Engineer: The target is a YdhG-like domain-containing protein: MNPAENYILDQPEPFRGILLHLQSVIERTVPDVDLKFKYKIPFYYINGSPFCYLNQSKNYIDLGFWKAAHLTVHQELMITEGRKVMKSLRYTSLESVNDSVLTEVLKEAYAVRNAKFYR

The starting nanobody, numbered sequentially along its chain, is: QGQLVESGGGLVQPGGSLRLSCADAGSLFFAYDFAWYRQAPGKERELVARISFEGGTDYADFVKGRFTISRDNAKSTLYLQMNSLKPEDTAMYYCARLGDTDSESDFYWGQGTRVTVSA

Modelled complex:
Amino acid sequence: MNPAENYILDQPEPFRGILLHLQSVIERTVPDVDLKFKYKIPFYYINGSPFCYLNQSKNYIDLGFWKAAHLTVHQELMITEGRKVMKSLRYTSLESVNDSVLTEVLKEAYAVRNAKFYR
Amino acid sequence: QGQLVESGGGLVQPGGSLRLSCADAGSLFFAYDFAWYRQAPGKERELVARISFEGGTDYADFVKGRFTISRDNAKSTLYLQMNSLKPEDTAMYYCARLGDTDSESDFYWGQGTRVTVSA
Repeated sequence: MNPAENYILDQPEPFRGILLHLQSVIERTVPDVDLKFKYKIPFYYINGSPFCYLNQSKNYIDLGFWKAAHLTVHQELMITEGRKVMKSLRYTSLESVNDSVLTEVLKEAYAVRNAKFYR
Repeated sequence: QGQLVESGGGLVQPGGSLRLSCADAGSLFFAYDFAWYRQAPGKERELVARISFEGGTDYADFVKGRFTISRDNAKSTLYLQMNSLKPEDTAMYYCARLGDTDSESDFYWGQGTRVTVSA
């Protein structure tokens, strides 16, 4: 089994449910994603380049975006916490996941996937 | 969020070398900038070296090529290689995860490791 899927399935609730939902939406929304296990977390790649990642920490799940400097939609919802480029959508429950917001951010991230890492 | 733990300090003669390590037990090490700071007794804490999440480095003037900061994202570990040590390098050495601003109050600090340089 893919170690990234083991990571997701081994999480306690509510994190496992959130992660499974995010995985479903990512794989439905973004063409040609490849789920790898990097830096001890699930990490999605497109054509060999990092795209986004899933991280459980404290009481939340982060969906982090690699080339976040070019993202413009829903930026009031994104969290940096000292990261200079990468930003996250952060979820504490499955009920808090807004699929419309999630899909819009994922689509924009895909559109800018080949942009420079910095602004 | 994890805890930063420094190690590798000790007693060394002038001209000697030490390698300091800072292990990040948390997640997302790869996404942050880090720094080494030092504090000698009775003095203010001062920057030694800084490394960005993509690997770019910056050094205080007093380093003069003697120290090298590096990172290993796979092991979530920050390093400081210190060569040609002098008595004035005697200090408590701290690793820091840099925050959203350049203010040191926004940084996350380790507990420190002691370096003593004496005959």

Analyst: All structures and changes in binding here are computed by a model that assesses predicted interfaces; none is measured.

Engineer: What happens with tyrosine in place of Phe53, in the binder's CDR2?

Analyst: The starting design has no reliable placement on the target, so Phe53 has no assignable partners. Predicted affinity is about the same, and the starting design remains the reference, the best design so far. Tyr53 does rest against the target's Trp66, Val85, Met86 and Phe117, but those contacts bring no overall gain.

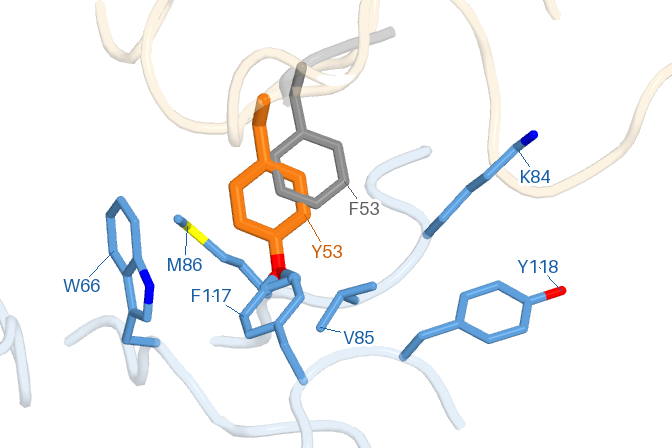
Tyrosine (orange) in place of the binder's Phe53 (gray), with target residues in blue, including Trp66, Val85, Met86 and Phe117. The close-ups each come from a single predicted structure, whose polar contacts are dashed; the text goes by what most predictions agree on, which may be fewer bonds.

Engineer: What about arginine in place of Tyr32 in CDR1, with glutamine in place of Asp100 in CDR3?

Analyst: Neither original residue has dependable contacts. Predicted affinity holds roughly level, and neither substitution is kept. This variant's placement is also uncertain, so it says little about either position.

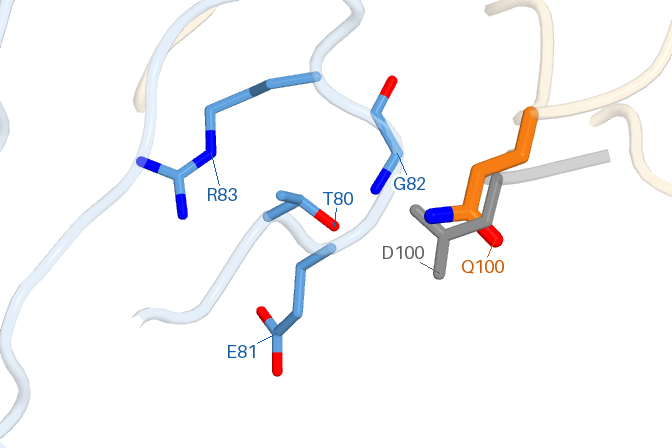
Glutamine in place of Asp100, shown with target residues Thr80, Glu81, Gly82 and Arg83.

Engineer: And serine in place of Ala31, in CDR1?

Analyst: Ala31 likewise has no defined partners. Predicted affinity rises sharply, and this variant becomes the reference. The nanobody now adopts a defined position, with Ser31 against the target's Arg83 and Met86. Serine adds a hydroxyl with little bulk, which plausibly suits a tight spot beside a charged arginine.

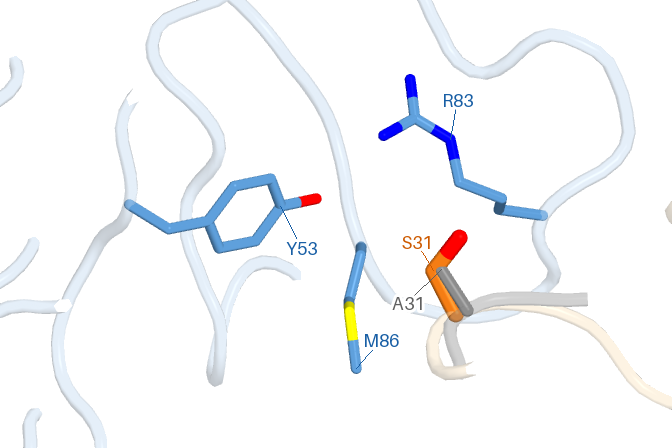
Serine in place of Ala31, with the target's Tyr53, Arg83 and Met86.

Engineer: With Ser31 carried forward, what comes of glutamine in place of Glu54 in CDR2 and tyrosine in place of Arg97 in CDR3?

Analyst: Glu54 lies against the target's Phe117, while Arg97 grazes its Glu81. The modelled interface deteriorates, so the reference stands. Gln54 still meets Phe117, but Tyr97 has no lasting contact with the target. Losing a positive charge near Glu81 may be the cost, though the two substitutions cannot be separated.

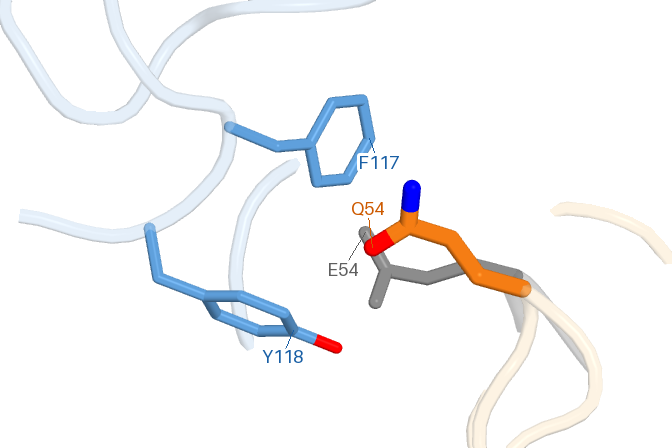
Glutamine in place of Glu54, with the target's Phe117 and Tyr118.

Engineer: How about tyrosine in place of Leu28 in CDR1, together with histidine in place of Arg97?

Analyst: Leu28 nestles against the target's Tyr53 and Asn55, and Arg97 just reaches its Glu81. Predicted affinity falls steeply, and both substitutions are dropped. The variant cannot be placed with confidence. An aromatic ring may be too large for the leucine's site, or the shorter, mostly neutral histidine may be a poor stand-in for arginine.

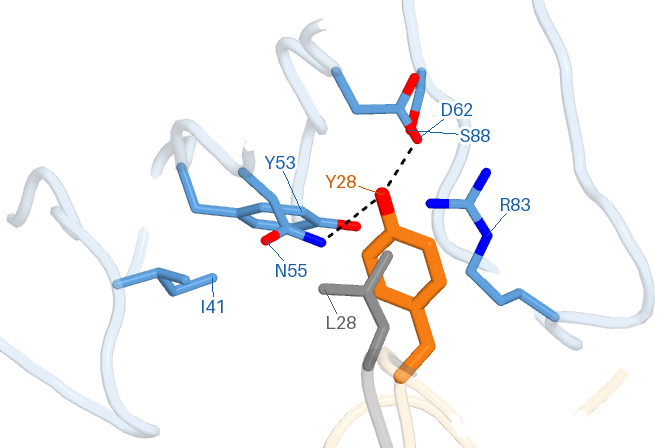
Tyrosine in place of Leu28, with target residues including Ile41, Tyr53 and Asn55.

Engineer: What does valine in place of Tyr32 do?

Analyst: In the reference, Tyr32 hydrogen-bonds to the backbone of the target's Glu81 and lies along its Gly82 and Arg83. The modelled interface deteriorates badly, so tyrosine stays. No clear binding arrangement remains, probably because short, branched valine supplies neither the ring's broad surface nor its hydroxyl.

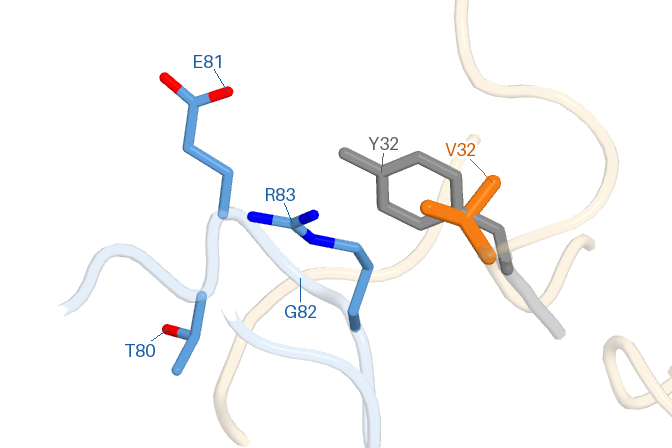
Valine in place of Tyr32, with the target's Thr80 through Arg83.

Engineer: Suppose there is alanine in place of Ser31, plus asparagine in place of Phe107 in CDR3?

Analyst: Ser31 touches the target's Arg83 and Met86, whereas Phe107 has no consistent partner there. There is a large fall in predicted affinity, and the reference is unchanged. The placement becomes uncertain again. Alanine is the likely cause, since it undoes the earlier gain, but Asn107 could contribute.

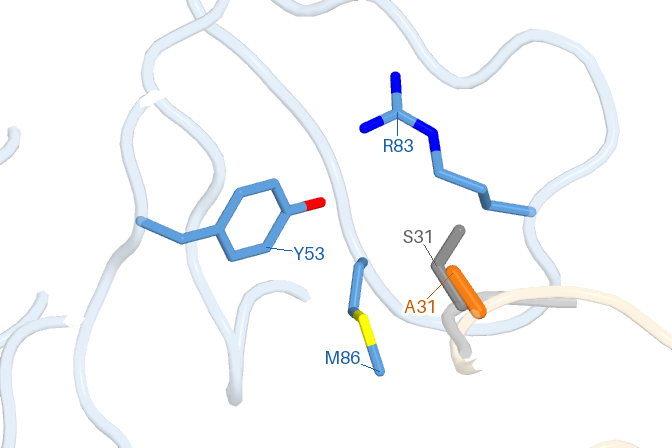
Alanine in place of Ser31, with target residues Tyr53, Arg83 and Met86.

Engineer: And valine in place of Ser31, on its own?

Analyst: This alters the same contact with the target's Arg83 and Met86. Predicted affinity falls a long way, and serine is retained. The nanobody has no settled position. Like alanine, valine lacks a hydroxyl, which suggests that this site needs polarity, and its branching may add crowding.

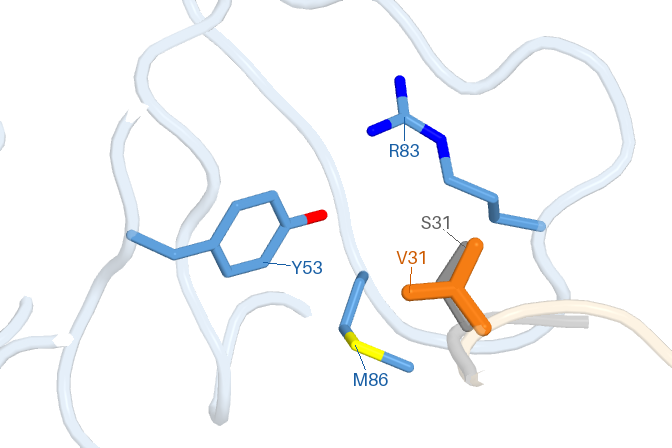
Valine in place of Ser31, shown with the target's Tyr53, Arg83 and Met86.

Engineer: What about phenylalanine in place of Tyr32?

Analyst: Tyr32 covers the target's Gly82 and Arg83 and bonds to the backbone of its Glu81. The modelled interface deteriorates severely, so the reference holds. The variant has no dependable placement even though the ring is preserved. Only the hydroxyl is gone, suggesting that its hydrogen bond helps seat this design on the target loop.

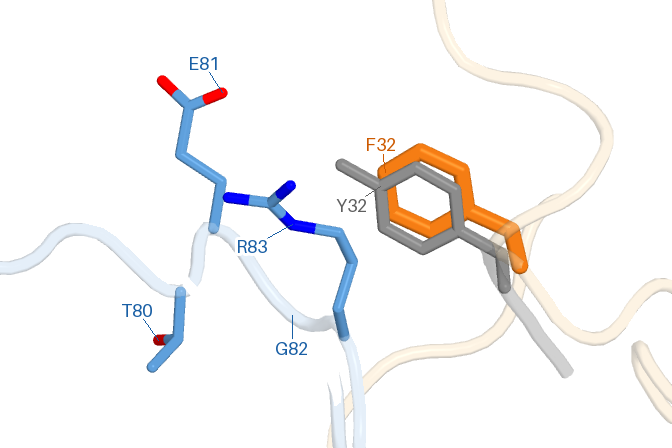
Phenylalanine in place of Tyr32, with target residues Thr80 through Arg83.

Engineer: How does isoleucine in place of Phe30 in CDR1 fare, alongside glutamate in place of Asp102 in CDR3?

Analyst: Phe30 sits among the target's Tyr39, Ile41, Phe43, Tyr53, Trp66 and Met86, while Asp102 only brushes its Lys84. Predicted affinity falls heavily, and the pair is discarded. No contacts can be trusted afterward. Isoleucine probably cannot fill that largely aromatic pocket as a flat ring does, although the glutamate's share is unknown.

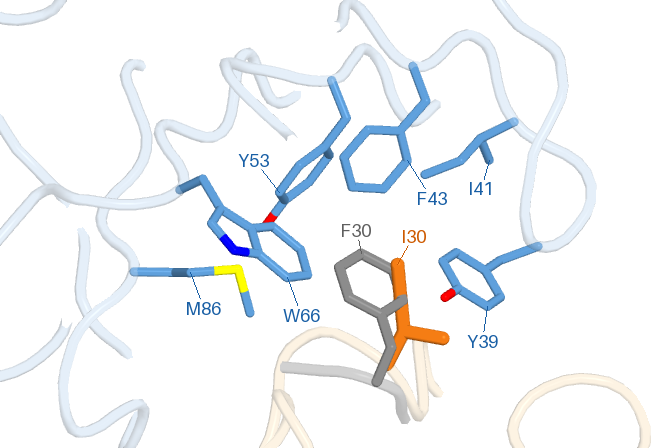
Isoleucine in place of Phe30, with the target's Tyr39, Ile41, Phe43, Tyr53, Trp66 and Met86.

Engineer: What follows from aspartate in place of Glu54 and, in CDR3, leucine in place of Glu104?

Analyst: Glu54 leans on the target's Phe117, and Glu104 makes no regular contact with the target. The modelled interface improves, making this variant the reference. Asp54 still leans on Phe117, and Leu104 finds no stable partner either. The contacts do not explain the gain, and neither substitution can take the credit alone.

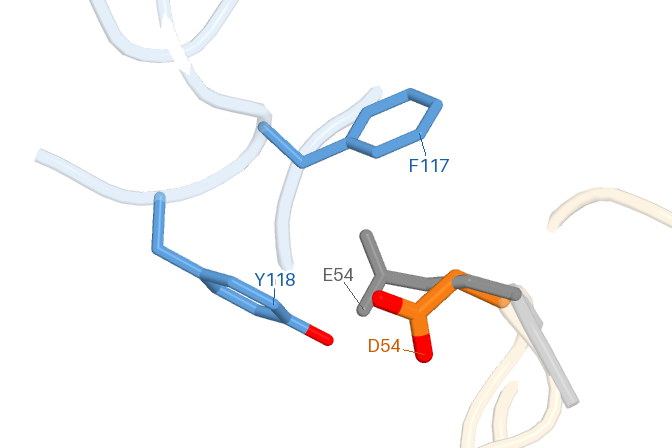
Aspartate in place of Glu54, with target residues Phe117 and Tyr118.

Engineer: On this reference, with Ser31, Asp54 and Leu104, what does tyrosine in place of Phe53 do?

Analyst: Here Phe53 contacts the target's Val85, Met86, Phe117 and Tyr118. Predicted affinity falls sharply, so phenylalanine stays. Tyr53 keeps the other partners but loses Met86, and its hydroxyl may shift the ring on this mostly nonpolar patch. The same substitution is neutral in the starting design, perhaps because that design has no settled fit to disturb.

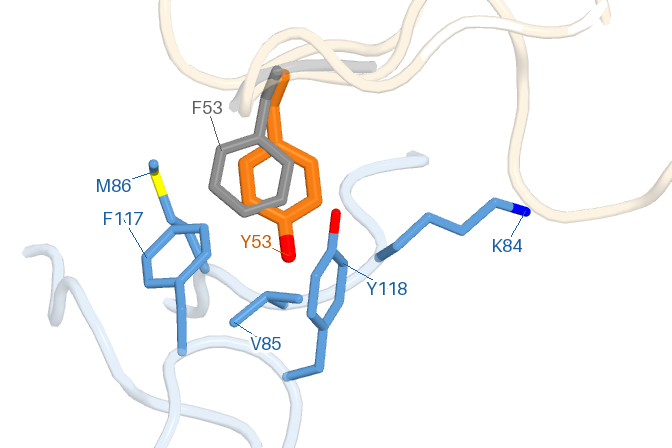
Tyrosine in place of Phe53, with target residues including Val85, Met86, Phe117 and Tyr118.

Engineer: Within CDR3, what about threonine in place of Gly99 and proline in place of Asp102?

Analyst: Gly99 skims the target's Gly82 and Lys84, and Asp102 has no persistent contact in this reference. Predicted affinity is essentially unchanged, and neither is adopted. Thr99 skims only Gly82, and Pro102 does not engage the target. The binder's Ser31 trades simple contact with the target's Arg83 for a hydrogen bond, with no evident net benefit.

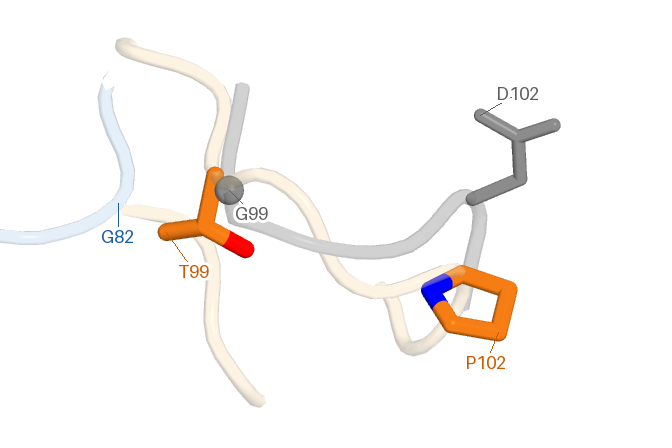
Threonine in place of Gly99 and proline in place of Asp102, with the target's Gly82.

Engineer: And tryptophan in place of Arg97, with serine in place of Gly99?

Analyst: Both originals touch the target lightly, Arg97 at Glu81 and Gly99 at Gly82 and Lys84. The modelled interface deteriorates greatly, leaving the reference as it is. The binding position becomes unclear, possibly because bulky tryptophan distorts the base of CDR3. Tyrosine, histidine and tryptophan here all accompany losses, but always alongside another substitution.

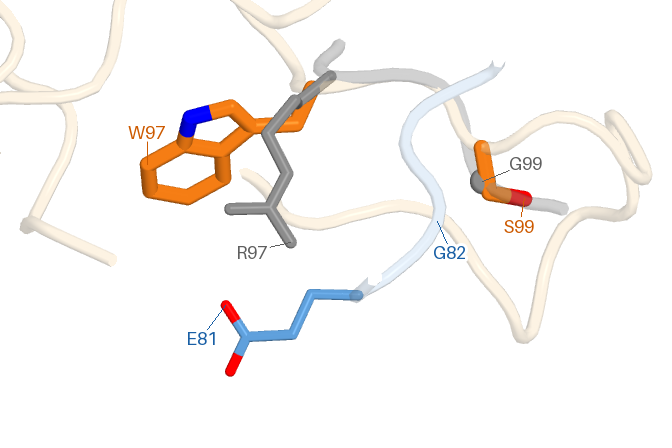
Serine in place of Gly99 and tryptophan in place of Arg97, with the target's Glu81 and Gly82.

Engineer: What happens with glycine in place of Ser31 and tryptophan in place of Tyr32?

Analyst: Ser31 meets the target's Arg83 and Met86, while Tyr32 touches that arginine and hydrogen-bonds to the target's backbone at Glu81. Predicted affinity falls far below that of the reference, which is kept. No convincing placement emerges. Both hydroxyls disappear, and a looser backbone beside a larger ring could also reshape CDR1.

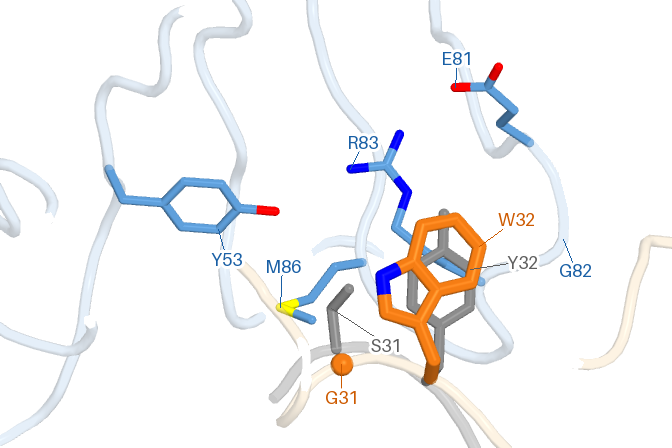
Tryptophan in place of Tyr32 and glycine in place of Ser31, with target residues including Glu81, Arg83 and Met86.

Engineer: How about tyrosine in place of Phe30 and asparagine in place of Asp100?

Analyst: Phe30 occupies the target's aromatic pocket, and Asp100 hydrogen-bonds to the backbone of the target's Gly82. The modelled interface deteriorates drastically, and neither substitution goes forward. The variant's position is unresolved. Burying a hydroxyl in the pocket may be costly, though removing the aspartate's charge could matter too.

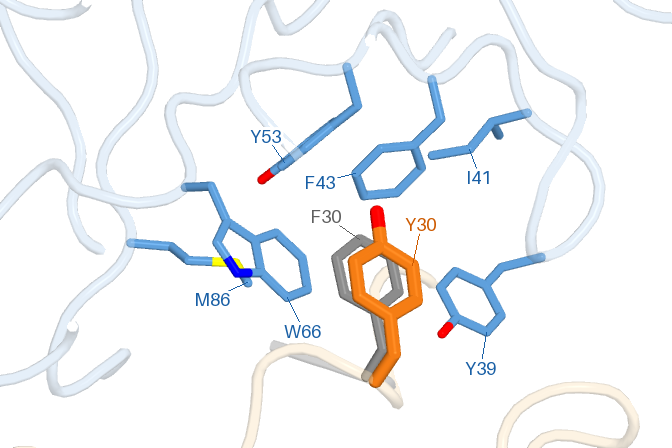
Tyrosine in place of Phe30, with target residues Tyr39, Ile41, Phe43, Tyr53, Trp66 and Met86.

Engineer: What comes of glutamine in place of Leu28 with methionine in place of Phe30?

Analyst: Leu28 rests on the target's Tyr53 and Asn55, next to the pocket holding Phe30. Predicted affinity falls steeply, so both originals remain. The nanobody cannot be reliably positioned. Polar glutamine and flexible methionine probably make a poorer hydrophobic anchor, but their effects are not separated.

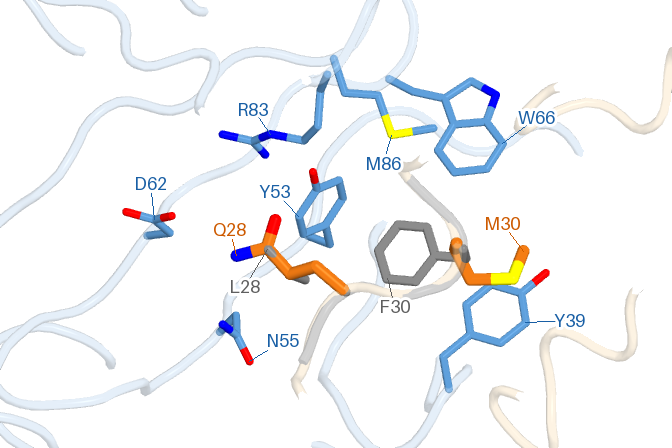
Methionine in place of Phe30 and glutamine in place of Leu28, overlaid on the reference's pose, with target residues including Tyr53, Asn55 and Trp66.

Engineer: And threonine in place of Gly99, paired with aspartate in place of Ser103 in CDR3?

Analyst: Gly99 lightly touches the target's Gly82 and Lys84, and Ser103 has no sustained contact. Predicted affinity rises, and this variant becomes the reference. Thr99 keeps those light contacts, and Asp103 has no steady partner. Elsewhere, the binder's Asp102 gains a salt bridge with the target's Lys84, and its Ser31 switches to hydrogen-bonding with the target's Arg83.

Thr99 and that hydrogen bond also appear in the Pro102 variant, which brings no gain. The salt bridge is therefore a plausible source of the improvement, perhaps through a shift in CDR3, though neither substitution is tested alone.

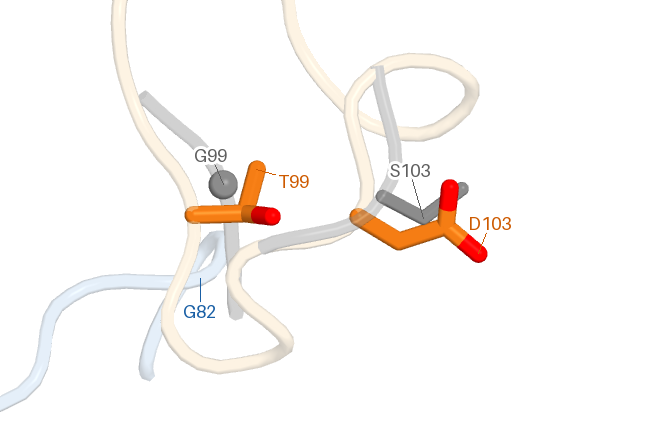
Threonine in place of Gly99 and aspartate in place of Ser103, with the target's Gly82.

Engineer: Which design is best overall?

Analyst: That reference, which carries Ser31, Asp54, Thr99, Asp103 and Leu104: QGQLVESGGGLVQPGGSLRLSCADAGSLFFSYDFAWYRQAPGKERELVARISFDGGTDYADFVKGRFTISRDNAKSTLYLQMNSLKPEDTAMYYCARLTDTDDLSDFYWGQGTRVTVSA

Its predicted affinity is far above the starting design's, and the modelled interface carries moderate confidence.

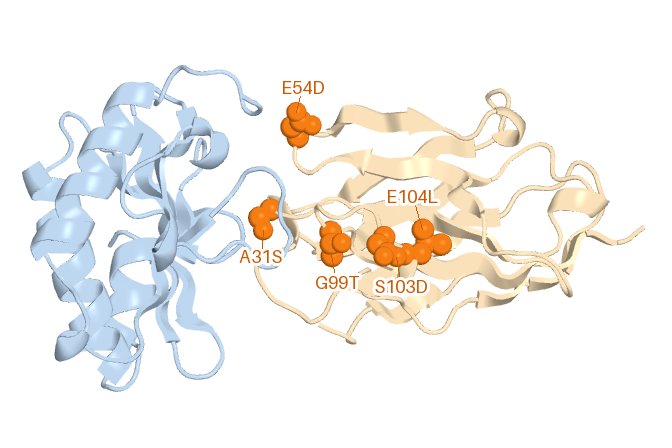
The final complex, with the target in pale blue, the binder in pale orange and side chains that differ from the start as orange spheres.

Engineer: What does this target want from a binder?

Analyst: The predictions favor a closely fitted CDR1. Phe30 fills the pocket formed by the target's Tyr39, Ile41, Phe43, Tyr53, Trp66 and Met86, with aliphatic Leu28 alongside. Position 31 does best with small, polar serine, which hydrogen-bonds to the target's Arg83. Position 32 prefers tyrosine to phenylalanine or valine, although in the final model it lies against the target's Glu81 and Arg83 without the earlier hydrogen bond.

In CDR2, they favor a nonpolar ring at position 53 against the target's Val85, Met86 and Phe117, with the binder's Asp54 also touching Phe117. The framework's Asn73 meets the target's Tyr39. In CDR3, Asp100 makes a backbone-to-backbone hydrogen bond with the target's Gly82, and an acidic side chain at position 102 pairs with the target's Lys84.

The predictions argue against removing the hydroxyl from the binder's Ser31 or Tyr32, or adding one to its Phe53. Replacing its Leu28, Phe30 or Arg97 also looks risky, though that evidence comes only from paired substitutions. There appears to be more freedom at binder positions 54, 99, 103 and 104, where contact with the target is limited or absent.